# Nanobody recognition of a phage gp6-like head-tail connector protein

The target was a phage gp6-like head-tail connector protein.

Target sequence: MELEILQDLKNYFGDDYEEEQESTLLFCIKRSIKSFKNKRNYPSAYPQIMIEKDMDKYYSCLLDLSLYWAIKQGYEFQGSHSENSTNRSWESESEIYSLHNVIPIARIL

Starting nanobody, numbered sequentially along the chain: ELQLVESGGGLVQAGGSLTVSCAASGFTVSENNMGWSRQAPGKERELVAGIFSDGFTVYADTVKGRFTISRDNAKNTLYLQMNSLKPEDTAMYYCARLGLAGRRGGAGDYWGQGTQVTVSG

Modelled complex:
């Protein structure tokens, strides 16, 4: 998961990516995964394989969170991978969660 | 003058504990993202732990549950508490201020000189 996100961030930054940035990107990815798990609020007995499947389902959210933290760390870029040079911008993690319909796991009981 | 000075490394038996420290000057630890990486001989540098300016912590899966990153803002110092040490934890441990992309005037990552941790057994 983390290495897949890292590759997608490298592809997103394209010519703006530099190897010395890899450590910072990995920390942003780790933060995004931890924050997503906290947001989903998995029960303590929730199987790890189910957590992994849930994260795969919300892969695009994890990517946006990772990009959000990278940008917030002052990652500067021009001419994204998109044909339209559009910088992605979010005001908060909460906005990203809303855009991806991410809510806590429903509790039964 | 920006400076990161690691200390507290040494030789420890497997199963033991050790705390490494990083004294920072020239910037405020609590206003920056800080981290620890390690590099064993013949291996690539590995992220170990990070603490963001807002206090959020992250860990590599290889150390989760055994290592704890912390900071003392009054002393402007970063710590890594290492418990249940294994021979594979043997490495040079580097403190860092995690920088931004350096293209637009942000500083890149700034690393200290490292402190050696050797786990025997």
């Amino acid at each position: 998961m983390e290495l897949e996100i890292l590759q997608d961030l490298k592809n997103y930054f394209g010519d703006d990516y530099e190897e010395e940035q890899e450590s910072t990107l990995l920390f942003c990815i780790k933060r995004s995964i931890k924050s997503f798990k906290n947001k989903r609020n998995y029960p303590s007995a929730y199987p790890q394989i189910m957590i992994e499947k849930d994260m795969d389902k919300y892969y695009s959210c994890l990517l946006d969170l990772s990009l959000y933290w990278a940008i917030k760390q002052g990652y500067e870029f021009q001419g994204s991978h998109s044909e339209n040079s559009t910088n992605r911008s979010w005001e908060s993690e909460s906005e990203i969660y809303s855009l991806h319909n991410v809510i806590p796991i429903a509790r039964i009981l | 003058e920006l400076q990161l000075v690691e200390s507290g490394g040494g030789l420890v038996q497997a199963g033991g504990s050790l705390t490494v420290s990083c004294a920072a000057s020239g910037f405020t630890v609590s206003e920056n993202n800080m981290g620890w990486s390690r590099q064993a001989p013949g291996k690539e540098r590995e992220l170990v732990a990070g603490i963001f300016s807002d206090g959020f912590t992250v860990y590599a899966d290889t150390v989760k549950g055994r290592f704890t990153i912390s900071r003392d803002n009054a002393k402007n110092t970063l710590y890594l508490q290492m418990n249940s040490l294994k021979p594979e934890d043997t490495a040079m441990y580097y403190c860092a201020r995690l920088g931004l992309a350096g293209r637009r005037g942000g500083a890149g990552d700034y690393w200290g000189q490292g402190t050696q941790v050797t786990v025997s057994g």

All structures and binding changes described here were computed from predicted interfaces, and none was measured.

## Variant 1: S53D/A101S

When it came to S53D/A101S, predicted binding stayed about where it was. Binder position 53, in CDR2, made no lasting contact as serine or aspartate. In CDR3, Ala101 had rested against target Gln21 and Tyr75, whereas serine only grazed Gly74. The binder's framework residue Leu47 also lost contact with target Ser23. These losses had little apparent cost, and the starting design remained the running best.

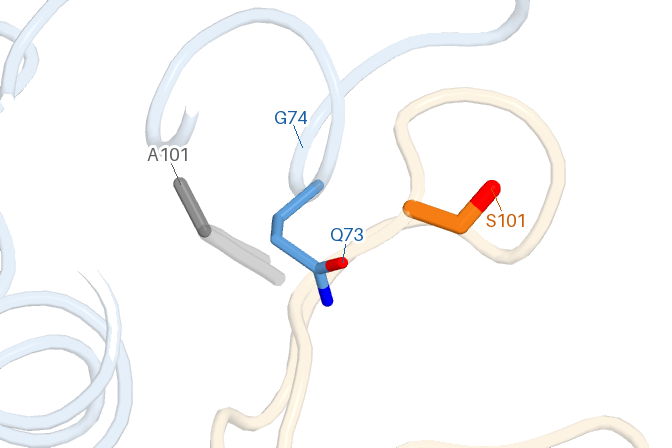
A101S near target Gln73 and Gly74, with the old binder laid onto the new pose, the old side chain gray, the new one orange and target residues blue. These views use one predicted model apiece and draw its polar contacts as dashes; the text goes by what most predictions agree on, which may be fewer bonds.

## Variant 2: F56Y

With F56Y, the binder was expected to bind more tightly. In CDR2, Phe56 had lain against target Arg31, Lys34 and Ser35, and tyrosine kept the first two contacts. A ring bearing a hydroxyl may suit these long side chains with charged tips. CDR3 also rearranged: Ala101 left target Gln21 and Tyr75, Leu100 met target Phe77, and Arg103 and Arg104 formed hydrogen bonds with target Gln21 and Asp15, respectively. The gain may therefore have been partly indirect. F56Y was carried forward.

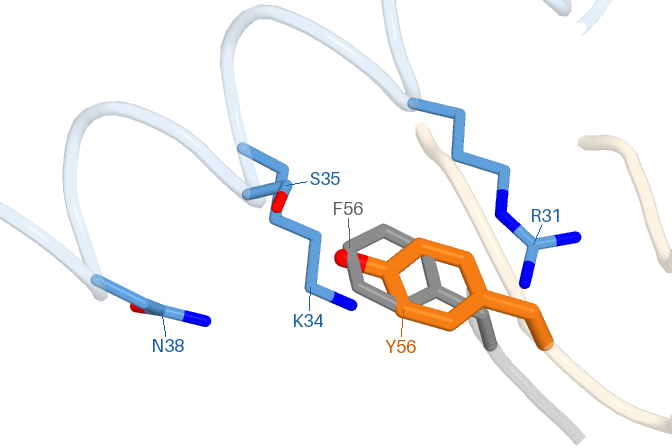
F56Y beside target Arg31, Lys34, Ser35 and Asn38.

## Variant 3: G50L/D54Y

Our calculations indicated that G50L/D54Y strongly disfavored complex formation, and they gave no reliable pose. In the running best, CDR2 residue Gly50 had just reached target Phe27, and Asp54 had formed a salt bridge with target Arg31. Leucine may have crowded the interface, and tyrosine could not supply the negative charge, but the two effects were not separable. Neither mutation was kept.

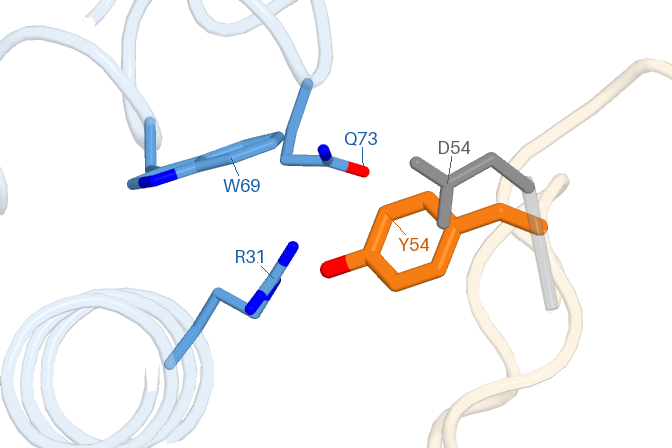
D54Y with target Arg31, Trp69 and Gln73.

## Variant 4: L100Q/A107F

For L100Q/A107F, predicted binding improved. In CDR3, Gln100 kept the hydrogen bond from its backbone to target Gln21 but gave up leucine's contact with Phe77. Binder Phe107 brushed target Gln21, where alanine had made no stable contact.

Binder Ala101 traded contact with target Thr24 for packing against Tyr75 and a backbone-to-backbone hydrogen bond with Gln73, while binder Arg103 and Arg104 lost their hydrogen bonds. A better-seated loop was a plausible explanation, although neither mutation could be credited alone. Both joined F56Y in the running best.

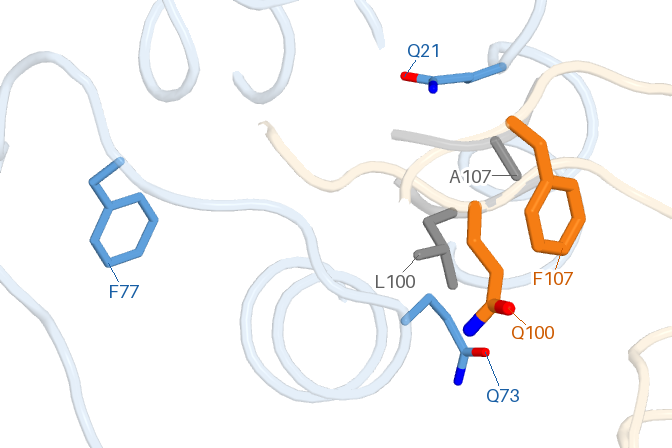
L100Q/A107F with target Gln21, Gln73 and Phe77.

## Variant 5: V58T/R103P

With V58T/R103P, the binder was expected to bind much less tightly. In CDR2, Thr58 retained valine's contacts with target Phe27, Lys30 and Arg31 but brought a hydroxyl among them. In CDR3, Pro103 lay against target Glu76 and Phe77, where arginine had only skimmed Glu76. However, binder Gln100, Ala101 and Asp109 lost their backbone hydrogen bonds to target Gln21, Gln73 and Glu20. Either added polarity or a constrained loop could have been responsible, and the pair was dropped.

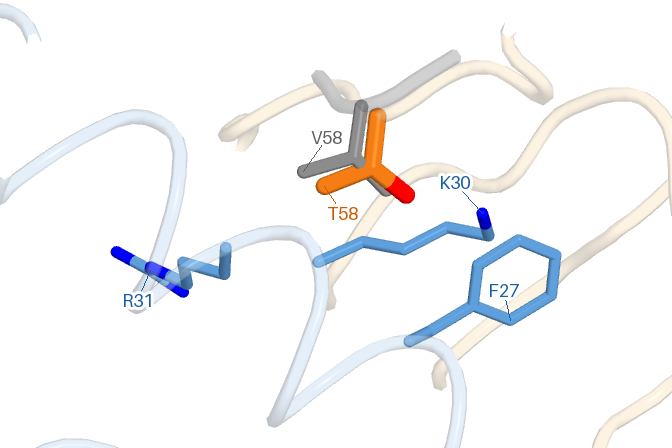
V58T beside target Phe27, Lys30 and Arg31.

## Variant 6: F52Q

The calculations indicated that F52Q strongly disfavored association. In CDR2, Phe52 had nestled against Phe27, Cys28 and Arg31 on a target helix. With glutamine, the binder could not be placed with confidence, suggesting that a flexible, polar amide was a poor substitute for the broad nonpolar ring. Phe52 was retained.

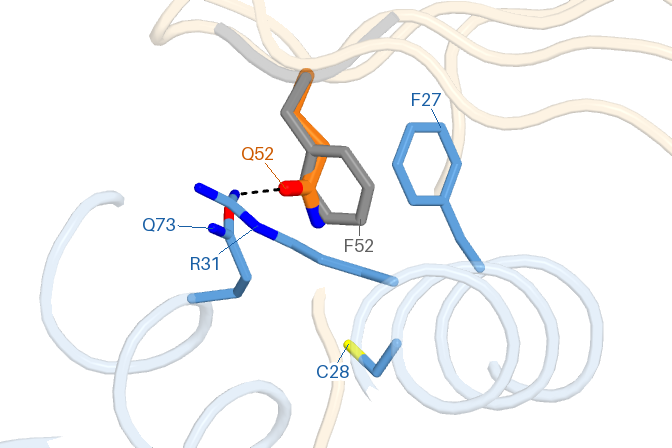
F52Q with target Phe27, Cys28, Arg31 and Gln73.

## Variant 7: Y56D/R103N

In the case of Y56D/R103N, modelled binding worsened. Binder Asp56 formed salt bridges with target Arg31 and Lys34, the residues tyrosine had leaned on. Binder Asn103 turned a marginal contact with target Glu76 into a hydrogen bond and also reached Gln78. These additions apparently failed to offset the loss of the ring or of the bond between binder Ala101 and target Gln73, perhaps because exposed polar pairs compete with water. The running best stood.

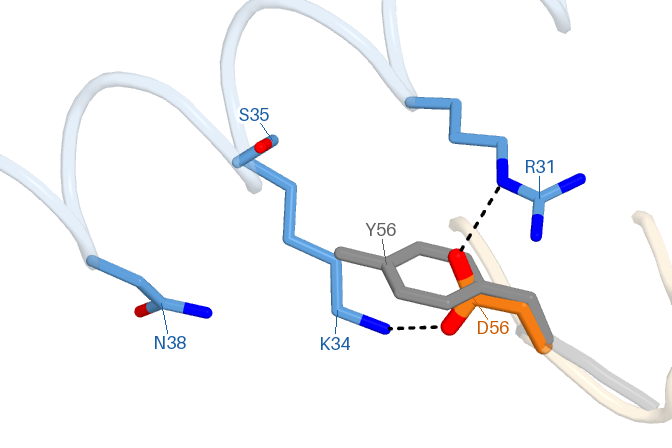
Y56D beside target Arg31, Lys34, Ser35 and Asn38.

## Variant 8: Q100N

With Q100N, weaker binding was expected. Shorter by one methylene group, binder Asn100 settled against target Gly74 and lacked the backbone hydrogen bond to Gln21. Its neighbour Ala101 lost the bond to target Gln73. Even this conservative change seemed to alter how the CDR3 backbone met the target, and Gln100 stayed.

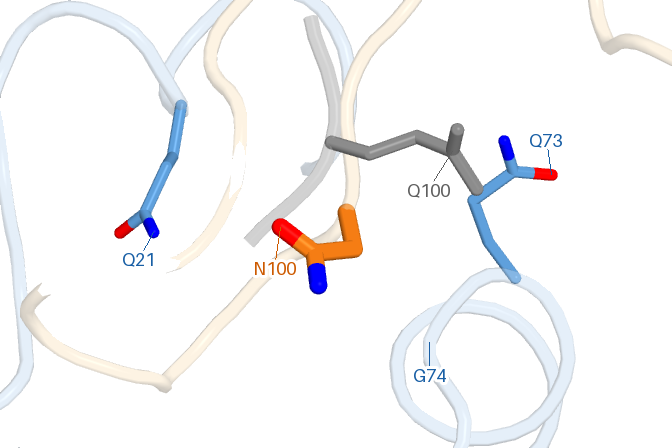
Q100N with target Gln21, Gln73 and Gly74.

## Variant 9: G99E/F107Q

Our calculations showed G99E/F107Q strongly disfavoring the complex. Binder Glu99 preserved glycine's backbone hydrogen bond to target Thr24, while Gln107 lost the light contact with target Gln21. The backbone bonds from binder Gln100 and Asp109 disappeared, and binder Asp61 approached the like-charged target Glu2. The loop may have needed glycine's conformational freedom, though the second mutation confounded that reading. Both were discarded.

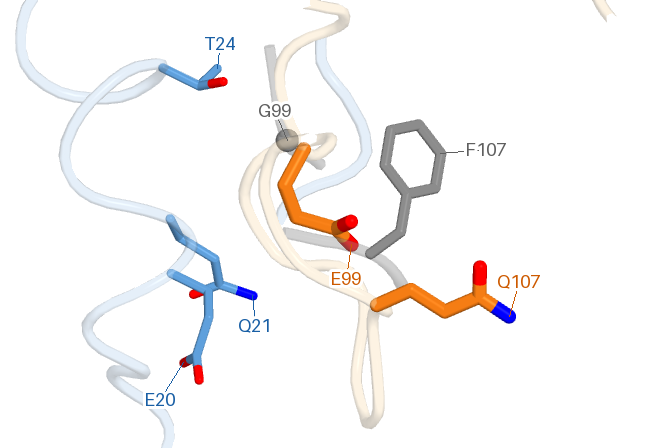
G99E/F107Q with target Glu20, Gln21 and Thr24.

## Variant 10: Y59M/D109S

As for Y59M/D109S, predicted binding was about unchanged. In CDR2, Met59 lost tyrosine's slight contact with target Lys30. In CDR3, Ser109 gave up aspartate's hydrogen bonds to target Glu20 and Ser23, and the bonds from binder Gln100 and Ala101 also went. New hydrogen bonds may have compensated, linking binder Tyr56 to target Ser35 and the backbones of binder Leu98 and Gly99 to target Gln73. The variant was not adopted.

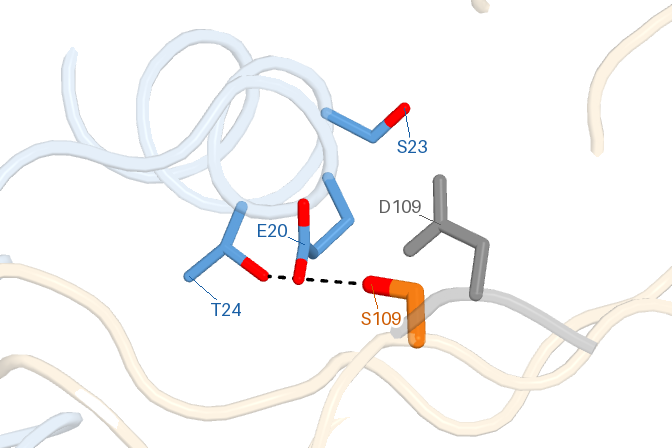
D109S near target Glu20, Ser23 and Thr24.

## Variant 11: F52L/D109L

With F52L/D109L, the binder was expected to bind far less tightly, and no dependable pose emerged. Leucine removed the binder ring that had met target Phe27, Cys28 and Arg31, along with the carboxylate near target Ser23. Given the F52Q result, the missing ring was a likely cause, but a cost from binder Leu109 could not be excluded. Neither mutation was retained.

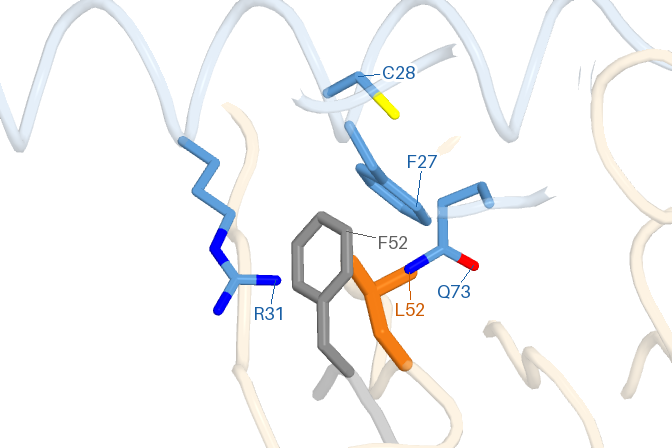
F52L with target Phe27, Cys28, Arg31 and Gln73.

## Variant 12: L98T

By our calculations, L98T strongly disfavored complex formation. In CDR3, Leu98 had pressed against target Phe27, but the shorter, more polar threonine found no steady partner. The pose shifted, and binder Gly99 and Gln100 lost their backbone hydrogen bonds, although Phe107 gained one to target Thr24. Leucine appeared to anchor the loop and was kept.

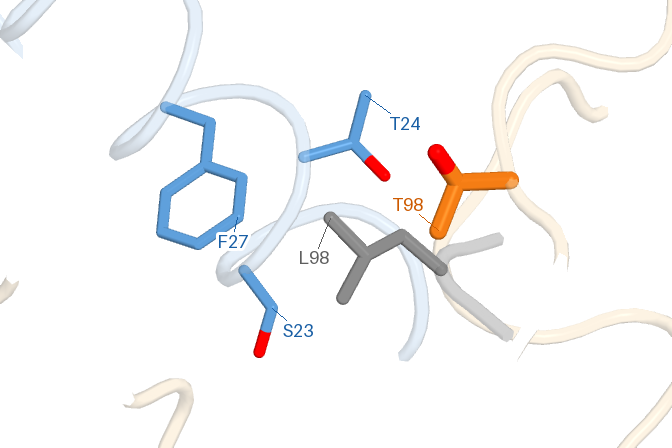
L98T near target Ser23, Thr24 and Phe27.

## Variant 13: V58N

When it came to V58N, predicted binding became much worse. Binder Asn58 still touched target Phe27 and Lys30 and added a hydrogen bond to the Phe27 backbone, but it lost valine's contact with Arg31. Binder Leu47 also left target Leu26, and Ala101 lost its bond to target Gln73. One new hydrogen bond probably could not repay the cost of burying an amide, a reading consistent with the variant containing V58T. Valine stayed.

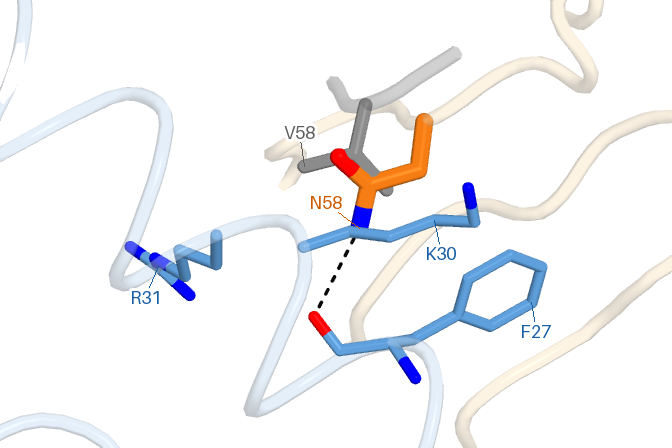
V58N beside target Phe27, Lys30 and Arg31.

## Variant 14: L98F/G108R

With L98F/G108R, the binder was expected to bind less tightly. Binder Phe98 kept the contact with target Phe27 and added Ser23. Binder Arg108 formed a salt bridge with target Glu18, where glycine had only grazed Glu20 and Gln21. Meanwhile, binder Phe52 left target Cys28, and Asp109 lost its backbone bond to target Glu20. The added bulk may have disturbed the existing fit, and the pair was set aside.

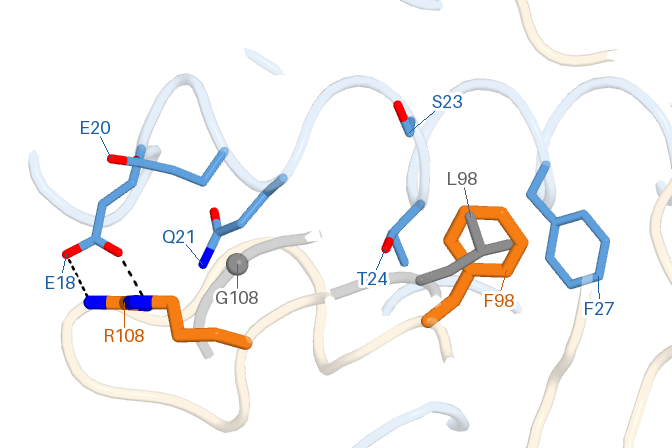
L98F/G108R with target Glu18, Glu20, Gln21, Ser23 and Phe27.

## Variant 15: D54E/R103Y

Our calculations indicated that D54E/R103Y strongly disfavored association. Binder Glu54 preserved the salt bridge to target Arg31. Binder Tyr103, replacing a scarcely engaged arginine, made backbone hydrogen bonds to target Asp16 and Gln21 and lay against Gly74 and Gln78. Yet the pose moved, and binder Ala101 lost its hold on target Gln73 and Tyr75. The new contacts may have displaced more valuable ones. The running best was unchanged.

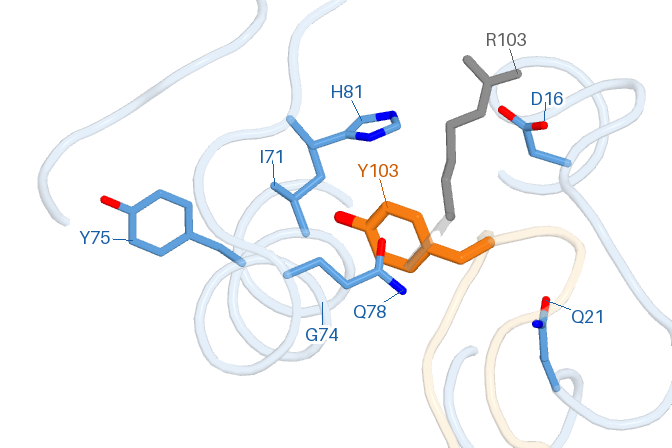
R103Y near target Asp16, Gln21, Gly74 and Gln78, with the old binder laid onto the new pose.

## Variant 16: F107S

For F107S, computed binding worsened. Binder Phe107 had only brushed target Gln21, so serine's lack of contact explained little. The pose shifted, however: binder Gly102 and Arg103 replaced Gln100 in bonding to target Gln21, and Ala101 moved from target Gln73 and Tyr75 to Leu25. Phenylalanine may have supported the loop's shape, and it was retained.

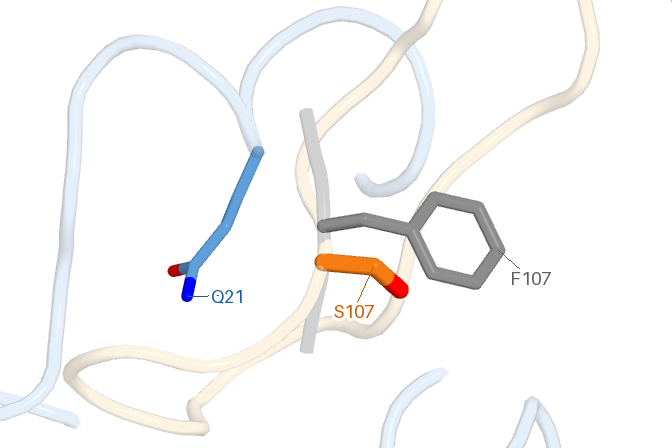
F107S near target Gln21.

## Variant 17: Y56V

With Y56V, looser binding was expected. Binder Val56 touched target Arg31 but no longer reached Lys34. The binder also shifted, and its Ala101 exchanged target Gln73 and Tyr75 for Ala70. A short, branched side chain seemed unable to cover the surface spanned by tyrosine, which stayed.

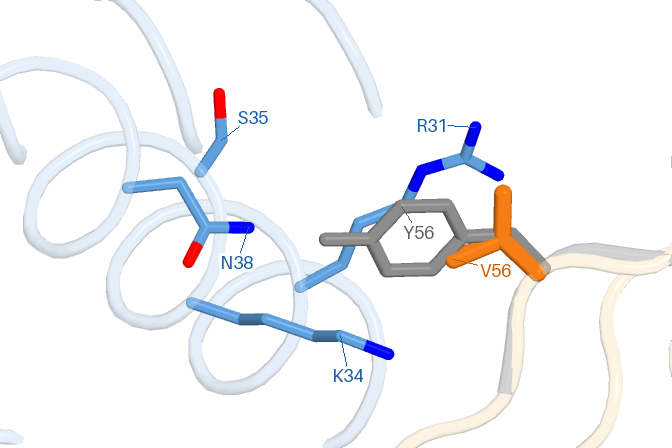
Y56V beside target Arg31, Lys34, Ser35 and Asn38.

## Variant 18: Y56W/Q100Y

The calculations indicated that Y56W/Q100Y disfavored complex formation. Binder Trp56 lay against target Arg31 and Lys34 as tyrosine had. Binder Tyr100 kept the backbone bond to target Gln21 and added packing against Gln73 and Gly74. These contacts did not explain the decline, and neither mutation was carried forward.

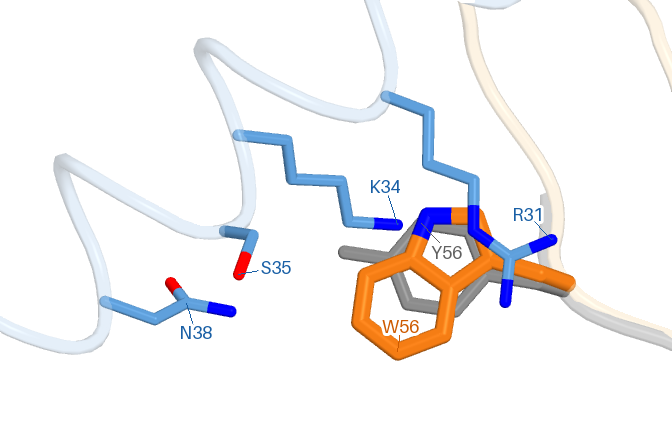
Y56W beside target Arg31, Lys34, Ser35 and Asn38.

## Variant 19: D54Q/V58D

In the case of D54Q/V58D, predicted binding became far worse, with no trustworthy pose. Binder Gln54 lacked the charge that had paired with target Arg31, while Asp58 introduced one where valine had met target Phe27, Lys30 and Arg31. Despite its basic neighbours, that site probably needed nonpolar packing, though either mutation could have caused the loss. Both were dropped.

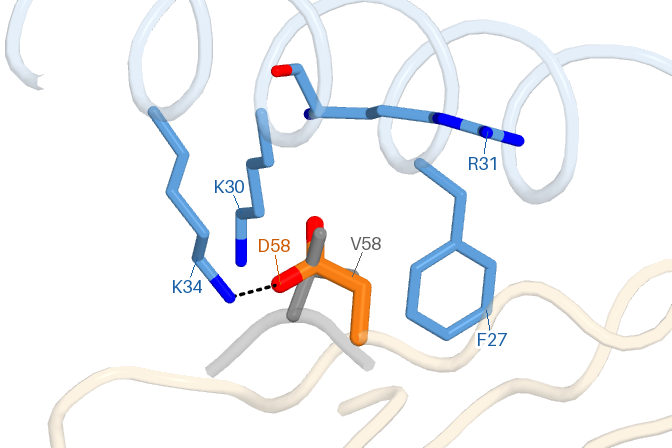
V58D with target Phe27, Lys30, Arg31 and Lys34.

## The final design

The overall best was variant 4, carrying F56Y/L100Q/A107F. It was predicted to bind far better than the starting nanobody, and its interface was modelled with moderate confidence.

Final sequence: ELQLVESGGGLVQAGGSLTVSCAASGFTVSENNMGWSRQAPGKERELVAGIFSDGYTVYADTVKGRFTISRDNAKNTLYLQMNSLKPEDTAMYYCARLGQAGRRGGFGDYWGQGTQVTVSG

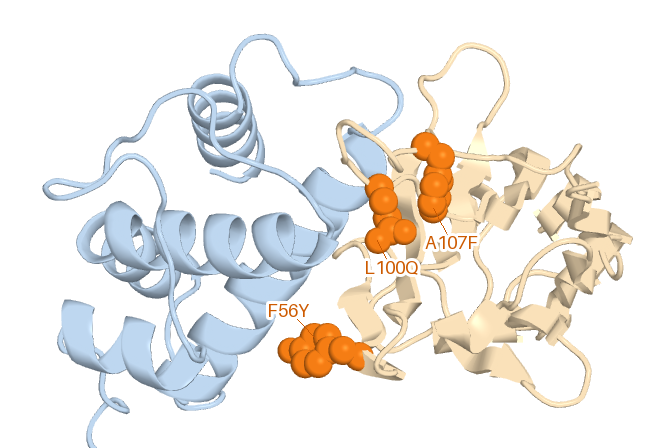
The final complex, with the target pale blue, the binder pale orange and the side chains that differ from the start as orange spheres.

## What the target wanted from a binder

The predictions favored a nonpolar cluster around target Phe27, made of binder Leu47, an aromatic Phe52, a compact Val58 and Leu98. Beside it, they favored tyrosine at binder position 56, lying across target Arg31 and Lys34. Binder Asp54 supplied a salt bridge to target Arg31, although it was never mutated alone.

CDR3 bound largely through its backbone, with Gly99, Gln100, Ala101 and Asp109 meeting target Thr24, Gln21, Gln73 and Glu20, respectively. The predictions favored Gln100 and Phe107 in this loop, probably for the shape they gave it. Paired mutations at binder positions 53 and 101, or 59 and 109, were tolerated without benefit.

The changes to avoid, according to the predictions, were polar replacements at binder positions 52, 58 and 98 and small side chains at 56 and 107. Extra salt bridges or larger rings brought no predicted gain in variants that also lost the final design's CDR3 backbone hydrogen bonds.